Tuning an antibody Fv against a bacterial carrier domain

A serine in an Asp-Ser-Leu motif sits in the middle of this site, flanked by acidic loops and hydrophobic helix residues. The target is a bacterial carrier domain-containing protein, possibly just one domain of it, and the binder is an antibody Fv. All structures and changes in binding here come from calculation, not experiment.

Target: MNNIETKCVQLFSKIMGVPAKSIGDHSSPDTIEEWDSLLHVELIANLEKTFSIQISPEEGIELEDFKSIVSIVENKLH

Starting Fv: VH: QVQLVQSGAEVKKPGASVKVSCKASGYTLTDFYIHWVRQAPGQGLEWIGEFIPRRSGANYNEKFKSKATMTVDTSTNTAYMELSSLRSEDTAVYYCASIGRRRIYRNTGYWGQGTLVTVSS VL: DIQMTQSPSSLSASVGDRVTITCSASSSVRYLYWYQQKPGKAPKLLIYDTSNLASGVPSRFSGSGSGTDYTFTISSLQPEDIATYYCQQQRILFATFGQGTKVEIK

The two are predicted to dock like this:
Amino acid sequence: MNNIETKCVQLFSKIMGVPAKSIGDHSSPDTIEEWDSLLHVELIANLEKTFSIQISPEEGIELEDFKSIVSIVENKLH
Amino acid sequence: QVQLVQSGAEVKKPGASVKVSCKASGYTLTDFYIHWVRQAPGQGLEWIGEFIPRRSGANYNEKFKSKATMTVDTSTNTAYMELSSLRSEDTAVYYCASIGRRRIYRNTGYWGQGTLVTVSS
Amino acid sequence: DIQMTQSPSSLSASVGDRVTITCSASSSVRYLYWYQQKPGKAPKLLIYDTSNLASGVPSRFSGSGSGTDYTFTISSLQPEDIATYYCQQQRILFATFGQGTKVEIK
Repeated sequence: MNNIETKCVQLFSKIMGVPAKSIGDHSSPDTIEEWDSLLHVELIANLEKTFSIQISPEEGIELEDFKSIVSIVENKLH
Repeated sequence: QVQLVQSGAEVKKPGASVKVSCKASGYTLTDFYIHWVRQAPGQGLEWIGEFIPRRSGANYNEKFKSKATMTVDTSTNTAYMELSSLRSEDTAVYYCASIGRRRIYRNTGYWGQGTLVTVSS
Repeated sequence: DIQMTQSPSSLSASVGDRVTITCSASSSVRYLYWYQQKPGKAPKLLIYDTSNLASGVPSRFSGSGSGTDYTFTISSLQPEDIATYYCQQQRILFATFGQGTKVEIK
């Protein structure tokens, strides 16, 4: 697991309040009850801060699983 | 019996504010997400936003961020939506609803009866 | 922002007819709901998560679809089904309604 993915797991676990080991590529609002609109906004803001990246509103709307979250961070940092 | 009962119709002048109430009975608002939806005369439904009581916060449709303010008073089990700087195009019926994403509540859609807000000179 | 387009805008059918309404999204949606609204009344949830009947809803109502294309069906239209029907998508950050389909009896 690379450094970006590890930081995403830690951040996601902290914000959603779920165990890091329970987070996988298909983690989504369907599998994580705690994942609501307010925590989604908090997650986006923390991704921007942690990685020093900008995520547009249009991009943030599409980030509804963990795989897409890792992918957008990787894309923004490449 | 589960109910959402809204405050009565309001007539306002442009530039005024209005606060619509939505009282829940038969269940506790903190167990649900509260959505607000409006319907202008002869028009369709428009989502305004949602309030998440257990997080004490709202998520607004961008169109309404400067227009609407949503709150909940847990001691009275009542949700509120305040609309500011009213204009004639804000004339609509405003609904509160318990609709949403929580797995246990997705198949239950409780709606208030609606509150007509008329904005005219 | 996801645009939801319903078709047709209105229809007229006889009691007992099969009625079909479609809902097209401008991009893929996760959760799709169908509502019934009678004149002067609040909307009533009929179908959640594409195909599941809400509590107390008659089995003549059904939904199907995936991705961007969704269908709502009344298998045998009844007089009490005169209403406007709305689809609604919900993403984690926002919800969008279709423009509605008015259903009338001939």

Numbering runs sequentially along each chain. At the start, heavy-chain Glu50 hydrogen bonds to that serine, the target's Ser37, and heavy-chain Arg55 pairs with nearby Asp36. Light-chain residues 91 to 94 lie across a patch that includes the target's Trp35, His40, Ile61 and Glu64. Each round is compared with the baseline, the best design so far.

Round 1 changes heavy-chain Tyr33 to His, light-chain Arg30 to Asp and light-chain Ile92 to His, and predicted affinity falls sharply. No reliable pose emerges. In the baseline, Arg30 forms salt bridges with the target's Asp30 and Glu64, so an aspartate there plausibly turns attraction into repulsion. Ile92 packs against the target's Pro29, Trp35 and His40, and Tyr33 only grazes its Asp36, so the loss could have several sources.

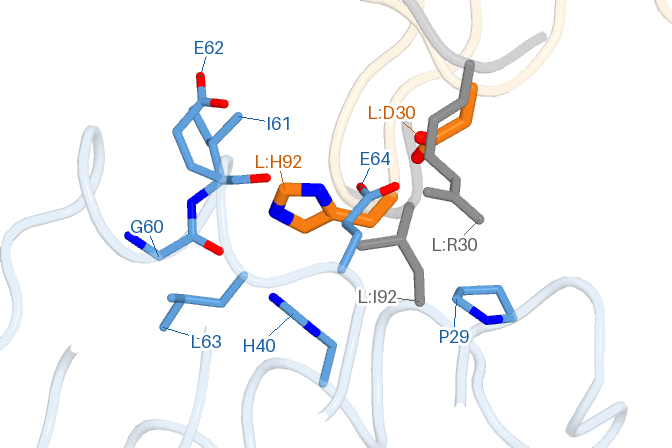
Light-chain Ile92 to His and Arg30 to Asp, overlaid on the earlier pose near the target's Pro29, His40 and Glu64, with old side chains gray, new ones orange and target residues blue. In every panel, a dashed line is a polar contact in that particular model; a bond that most other predictions lack is treated as absent in the text.

Round 2 makes three heavy-chain mutations, Arg55 to Phe, Ala58 to Val and Arg101 to Ser. The variant scores far below the baseline and has no dependable pose. Arg55 is the likeliest loss, since it pairs with the target's Asp36, hydrogen bonds to the Glu34 backbone and lies against Leu38 and Leu39. Phenylalanine could supply only the packing. The other two positions hardly reach the target.

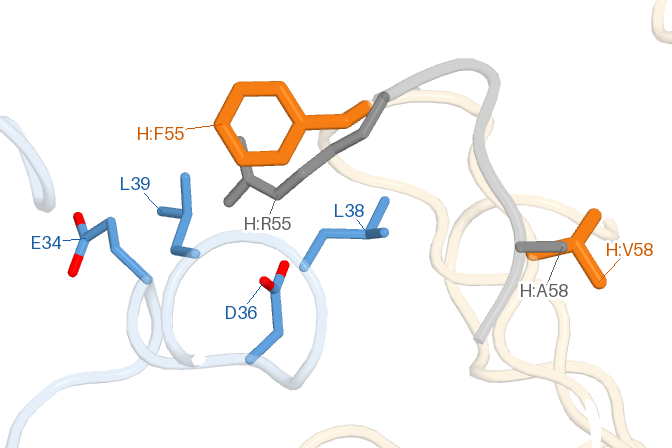
Heavy-chain Arg55 to Phe and Ala58 to Val beside the target's Glu34, Asp36, Leu38 and Leu39.

In round 3, light-chain Phe94 to Leu is predicted to bind more tightly. Both side chains rest on the target's Ile61, so the smaller aliphatic one may simply fit better. Elsewhere, light-chain Tyr31 gains a hydrogen bond to the backbone of the target's Asp30, while light-chain Arg30 lets go of Glu64. Leu94 joins the baseline.

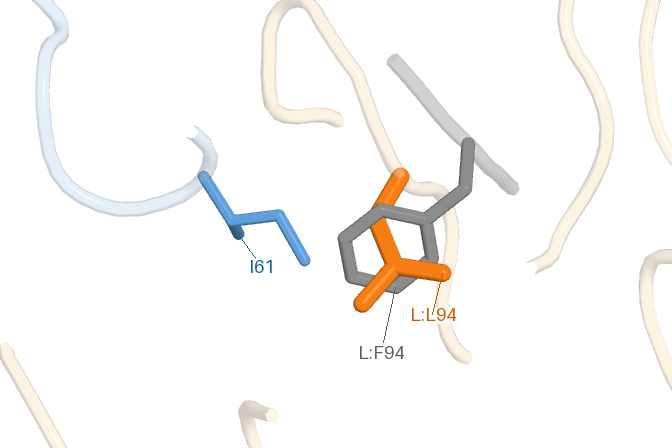
Light-chain Phe94 to Leu next to the target's Ile61.

Round 4 combines heavy-chain Tyr33 to Pro, heavy-chain Glu50 to Gln and light-chain Leu93 to Asp, and computed binding goes down steeply. The complex cannot be placed with confidence. Leu93 normally sits against the target's Ser37, His40 and Ile61, where burying a carboxylate would probably be costly. Gln50 might also weaken the hydrogen bond to Ser37, and proline could distort CDR-H1.

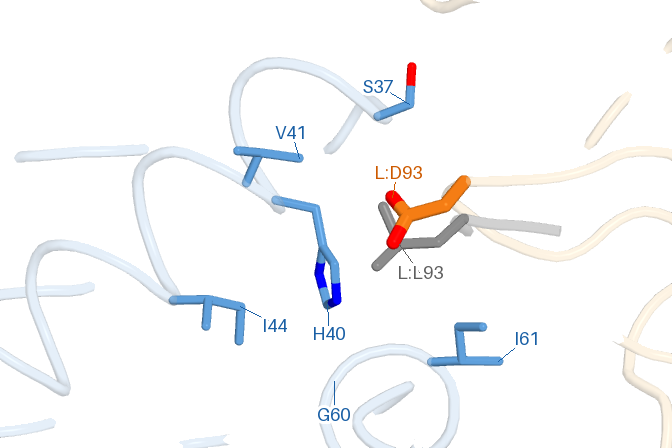
Light-chain Leu93 to Asp among the target's Ser37, His40, Val41 and Ile61.

Round 5 tries heavy-chain Thr108 to Phe and Gly109 to Pro with light-chain Leu94 to Tyr, and the calculation disfavors it. Tyr94 still packs on the target's Ile61, and neither heavy-chain position makes lasting contact before or after. Heavy-chain Arg106 loses a salt bridge to the target's Asp30, while light-chain Arg30 gains one. The result fits a preference for leucine over aromatics at 94, though a reshaped CDR-H3 could also be responsible.

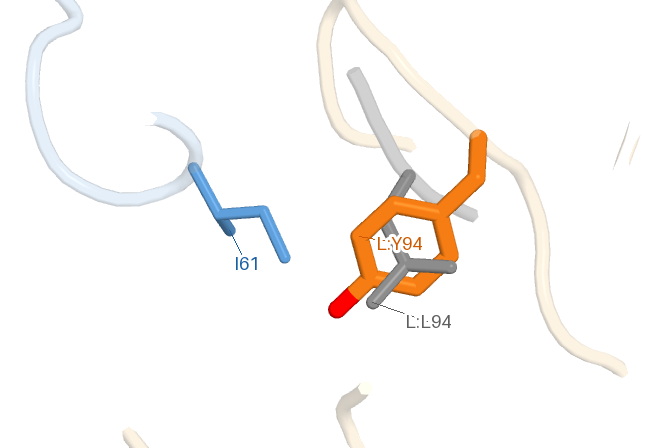
Light-chain Leu94 to Tyr next to the target's Ile61.

With light-chain Leu93 to Met in round 6, predicted affinity falls. Methionine keeps the target's Ser37 and His40 but trades Ile61 for Val41, and light-chain Tyr31 loses its backbone hydrogen bond to the target's Asp30. Hydrophobicity alone seems insufficient here, and leucine's branched shape probably matters.

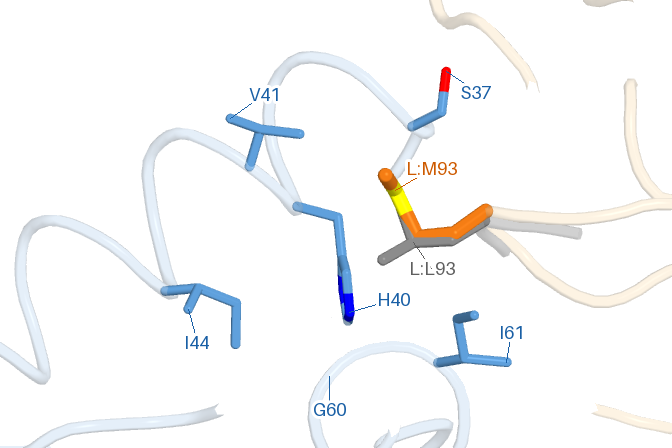
Light-chain Leu93 to Met with the target's Ser37, His40, Val41 and Ile61.

Round 7, heavy-chain Ala58 to Tyr, scores below the baseline. Either residue only brushes the target's Leu38, so the large ring adds no real packing. The contacts do not explain the drop.

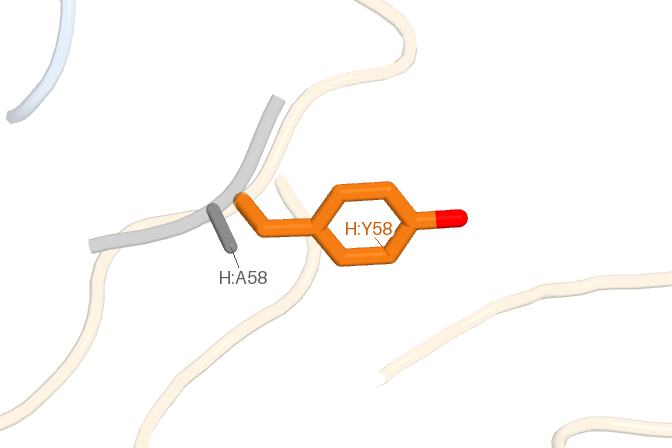
Heavy-chain Ala58 to Tyr, with no target residue near enough to be drawn.

Round 8 changes heavy-chain Leu29 to Ile, heavy-chain Asn107 to Gly and light-chain Arg91 to Ser, and is predicted to bind more weakly. Arg91 lies along the target's Ile61, Glu62 and Glu64, engaging both the charge and the backbone of Glu62. Serine is short and neutral, and scarcely reaches this stretch. That is the likeliest cause, as neither heavy-chain position holds the target, but it is not tested alone.

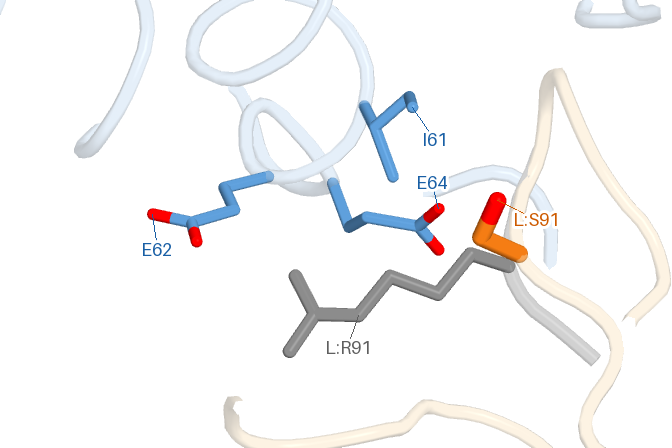
Light-chain Arg91 to Ser facing the target's Ile61, Glu62 and Glu64.

In round 9, heavy-chain Tyr33 becomes Met and computed binding goes down. Both residues just skim the target's Asp36. Farther off, light-chain Arg30 swaps the target's Asp65 for Asp30 and Glu64, and light-chain Tyr31 loses its bond to the Asp30 backbone. The direct contacts give no clear reason, though the tyrosine may support the surrounding loops.

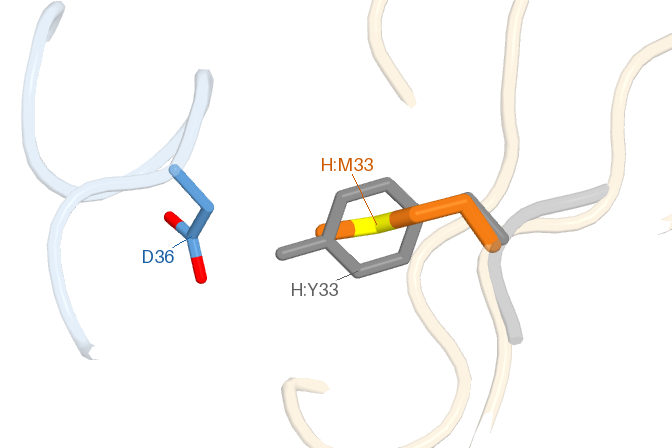
Heavy-chain Tyr33 to Met near the target's Asp36.

Round 10 brings heavy-chain Leu29 to Phe, heavy-chain Arg103 to Phe and light-chain Ile92 to Leu, and predicted affinity rises. Where Arg103 offered a hydrogen bond to the backbone of the target's Asp30, Phe103 spreads over Asp30, Thr31, Ile32 and Glu33. Even an acidic loop has backbone and carbon surface for a ring to cover. Leu92 keeps the packing on the target's Pro29, Trp35, His40 and Glu64 and the backbone hydrogen bond to Glu64, while touching Asp36 in place of Ser37. Phe29 makes no lasting contact. The credit cannot be divided, and all three mutations are carried forward.

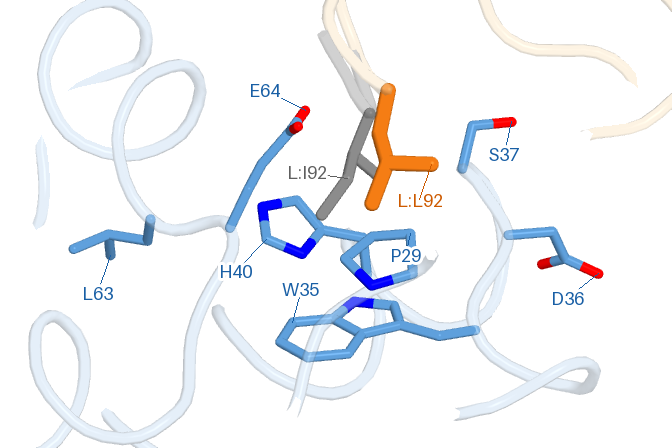
Light-chain Ile92 to Leu among the target's Pro29, Trp35, His40 and Glu64.

Round 11 mutates light-chain Leu93 to Pro, which the calculation strongly disfavors. Like methionine, proline contacts the target's Val41 instead of Ile61. Its neighbor, light-chain Leu92, also loses both its packing and its backbone hydrogen bond with the target's Glu64. Proline's rigid backbone probably bends CDR-L3 out of register.

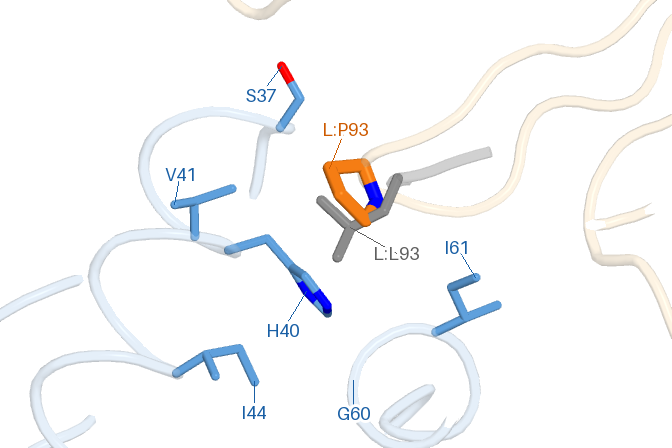
Light-chain Leu93 to Pro with the target's Ser37, His40, Val41 and Ile61.

Round 12 makes three light-chain mutations, Tyr31 to Phe, Arg91 to Thr and Leu93 to Phe, and is predicted to bind much more weakly. Phe31 still packs on the target's Asp30 but lacks the hydroxyl that hydrogen bonded to it. Thr91 gives up the Glu62 salt bridge and all steady contact. Phe93 keeps leucine's partners and adds the target's Val41, yet heavy-chain Glu50 loses its bond to Ser37, perhaps through crowding. Any of these could contribute.

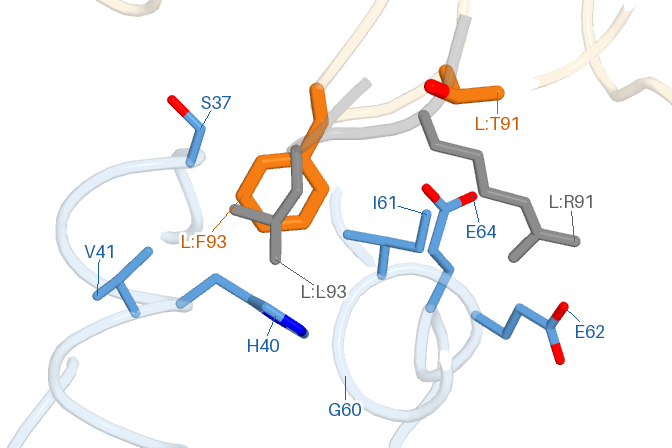
Light-chain Leu93 to Phe and Arg91 to Thr near the target's Ser37, His40, Ile61, Glu62 and Glu64.

Round 13 pairs heavy-chain Gly57 to Phe and Asn107 to Asp with light-chain Gln90 to Arg, and it scores above the baseline. Gly57 hardly meets the target, whereas Phe57 covers its Ser37 and Leu38, and heavy-chain Ile52 gives up Leu38. Burying that leucine under a ring is a plausible source of the gain. Asp107 and Arg90 have no steady target contact but could act indirectly. All three enter the baseline.

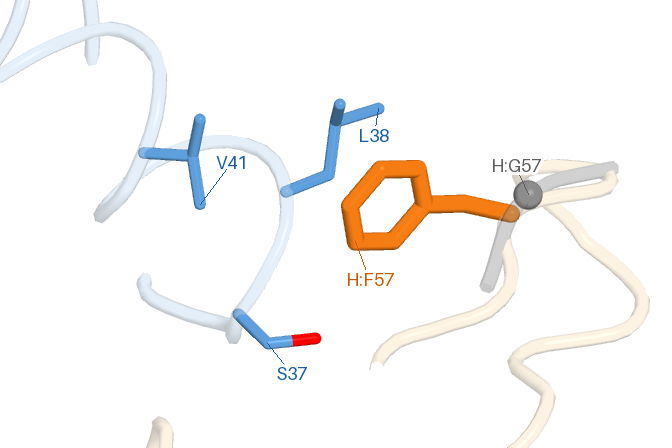
Heavy-chain Gly57 to Phe beside the target's Ser37, Leu38 and Val41.

In round 14, heavy-chain Tyr33 to Lys and Phe57 to Met come with light-chain Leu93 to Tyr, and predicted affinity drops a long way. There is no trustworthy pose to inspect. Tyrosine may be too bulky and polar for leucine's place by the target's His40 and Ile61. The variant also removes the ring over the target's Leu38 and alters position 33, where methionine alone already scored lower.

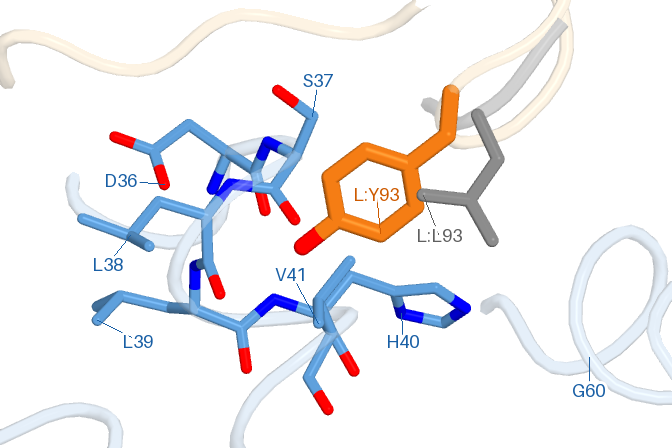
Light-chain Leu93 to Tyr, overlaid on the earlier pose near the target's Ser37, His40 and Val41.

Round 15 changes heavy-chain Phe57 to Val, Phe103 to Arg and Tyr105 to Lys, and computed binding goes down sharply. Val57 keeps the target's Leu38 but not Ser37. Arg103 regains its bond to the Asp30 backbone but leaves Thr31, Ile32 and Glu33 uncovered, and position 105 stays off the target. Adding positive charge against an acidic surface apparently does not make up for the lost packing.

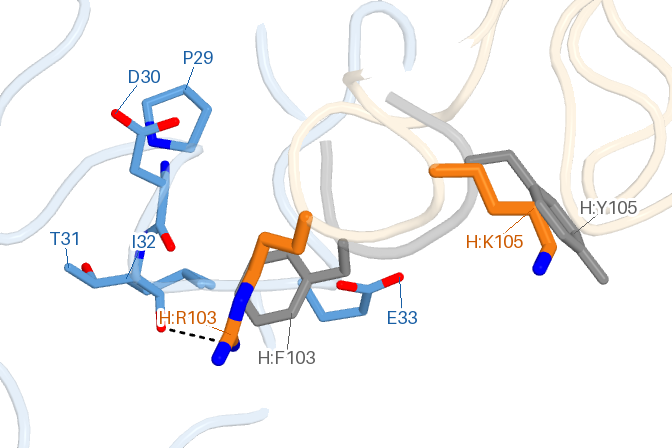
Heavy-chain Phe103 to Arg and Tyr105 to Lys by the target's loop from Pro29 to Glu33.

Round 16, with heavy-chain Arg55 to Asn, Phe57 to His and Phe103 to Leu, is predicted to bind more weakly. Asn55 hydrogen bonds to the target's Asp36 and touches Leu38, but loses the salt bridges to Glu34 and Asp36 and the packing on Leu39. His57 keeps the phenylalanine's partners with a more polar ring. Leu103 reaches the target's Asp30 and Glu33 but misses Thr31 and Ile32. Each looks like a partial substitute, though their effects cannot be separated.

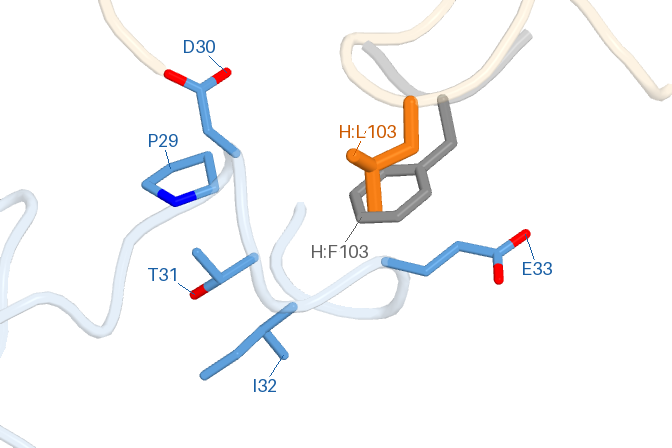
Heavy-chain Phe103 to Leu by the target's Asp30, Thr31, Ile32 and Glu33.

The best design is the one from round 13, predicted to bind far more tightly than the start and with a confidently modelled interface. It carries heavy-chain Phe29, Phe57, Phe103 and Asp107, and light-chain Arg90, Leu92 and Leu94.

Final Fv: VH: QVQLVQSGAEVKKPGASVKVSCKASGYTFTDFYIHWVRQAPGQGLEWIGEFIPRRSFANYNEKFKSKATMTVDTSTNTAYMELSSLRSEDTAVYYCASIGRRFIYRDTGYWGQGTLVTVSS VL: DIQMTQSPSSLSASVGDRVTITCSASSSVRYLYWYQQKPGKAPKLLIYDTSNLASGVPSRFSGSGSGTDYTFTISSLQPEDIATYYCQQRRLLLATFGQGTKVEIK

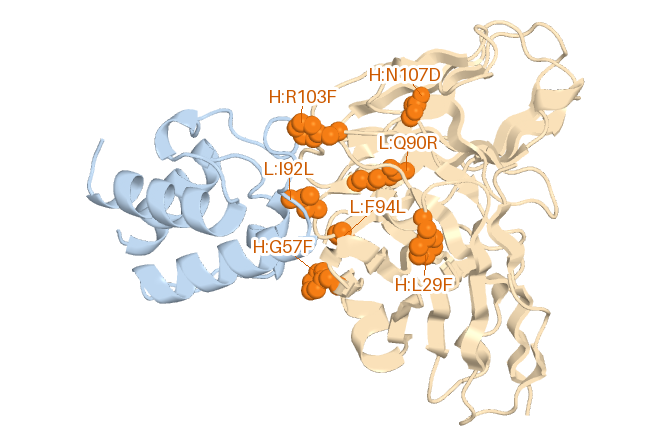
The whole final complex, with the target pale blue, the binder pale orange and side chains that differ from the start as orange spheres.

The predictions favor a leucine-rich CDR-L3, with light-chain Leu92 against the target's Pro29, Trp35 and His40, Leu93 against Ser37, His40 and Ile61, and Leu94 on Ile61. Positions 93 and 94 have the firmest evidence, from single mutations. The favored designs also place heavy-chain Phe57 over the target's Ser37 and Leu38 and heavy-chain Phe103 along Asp30 to Glu33, though neither is tested alone.

Around that packing, the calculation prefers designs that keep arginines reaching the target's acids: heavy-chain Arg55 to Glu34 and Asp36, light-chain Arg91 to Glu62 and Glu64, and light-chain Arg30 to Glu64. They also keep the hydrogen bonds from heavy-chain Glu50 to the target's Ser37 and from light-chain Tyr31 to its Asp30. On these predictions, avoid replacing light-chain Leu93, putting aromatics at light-chain 94, shortening or reversing those arginines, or trading the two interface phenylalanines for smaller or charged residues. Heavy-chain Tyr33 and Ala58 are also best left alone, despite how little of the target they touch.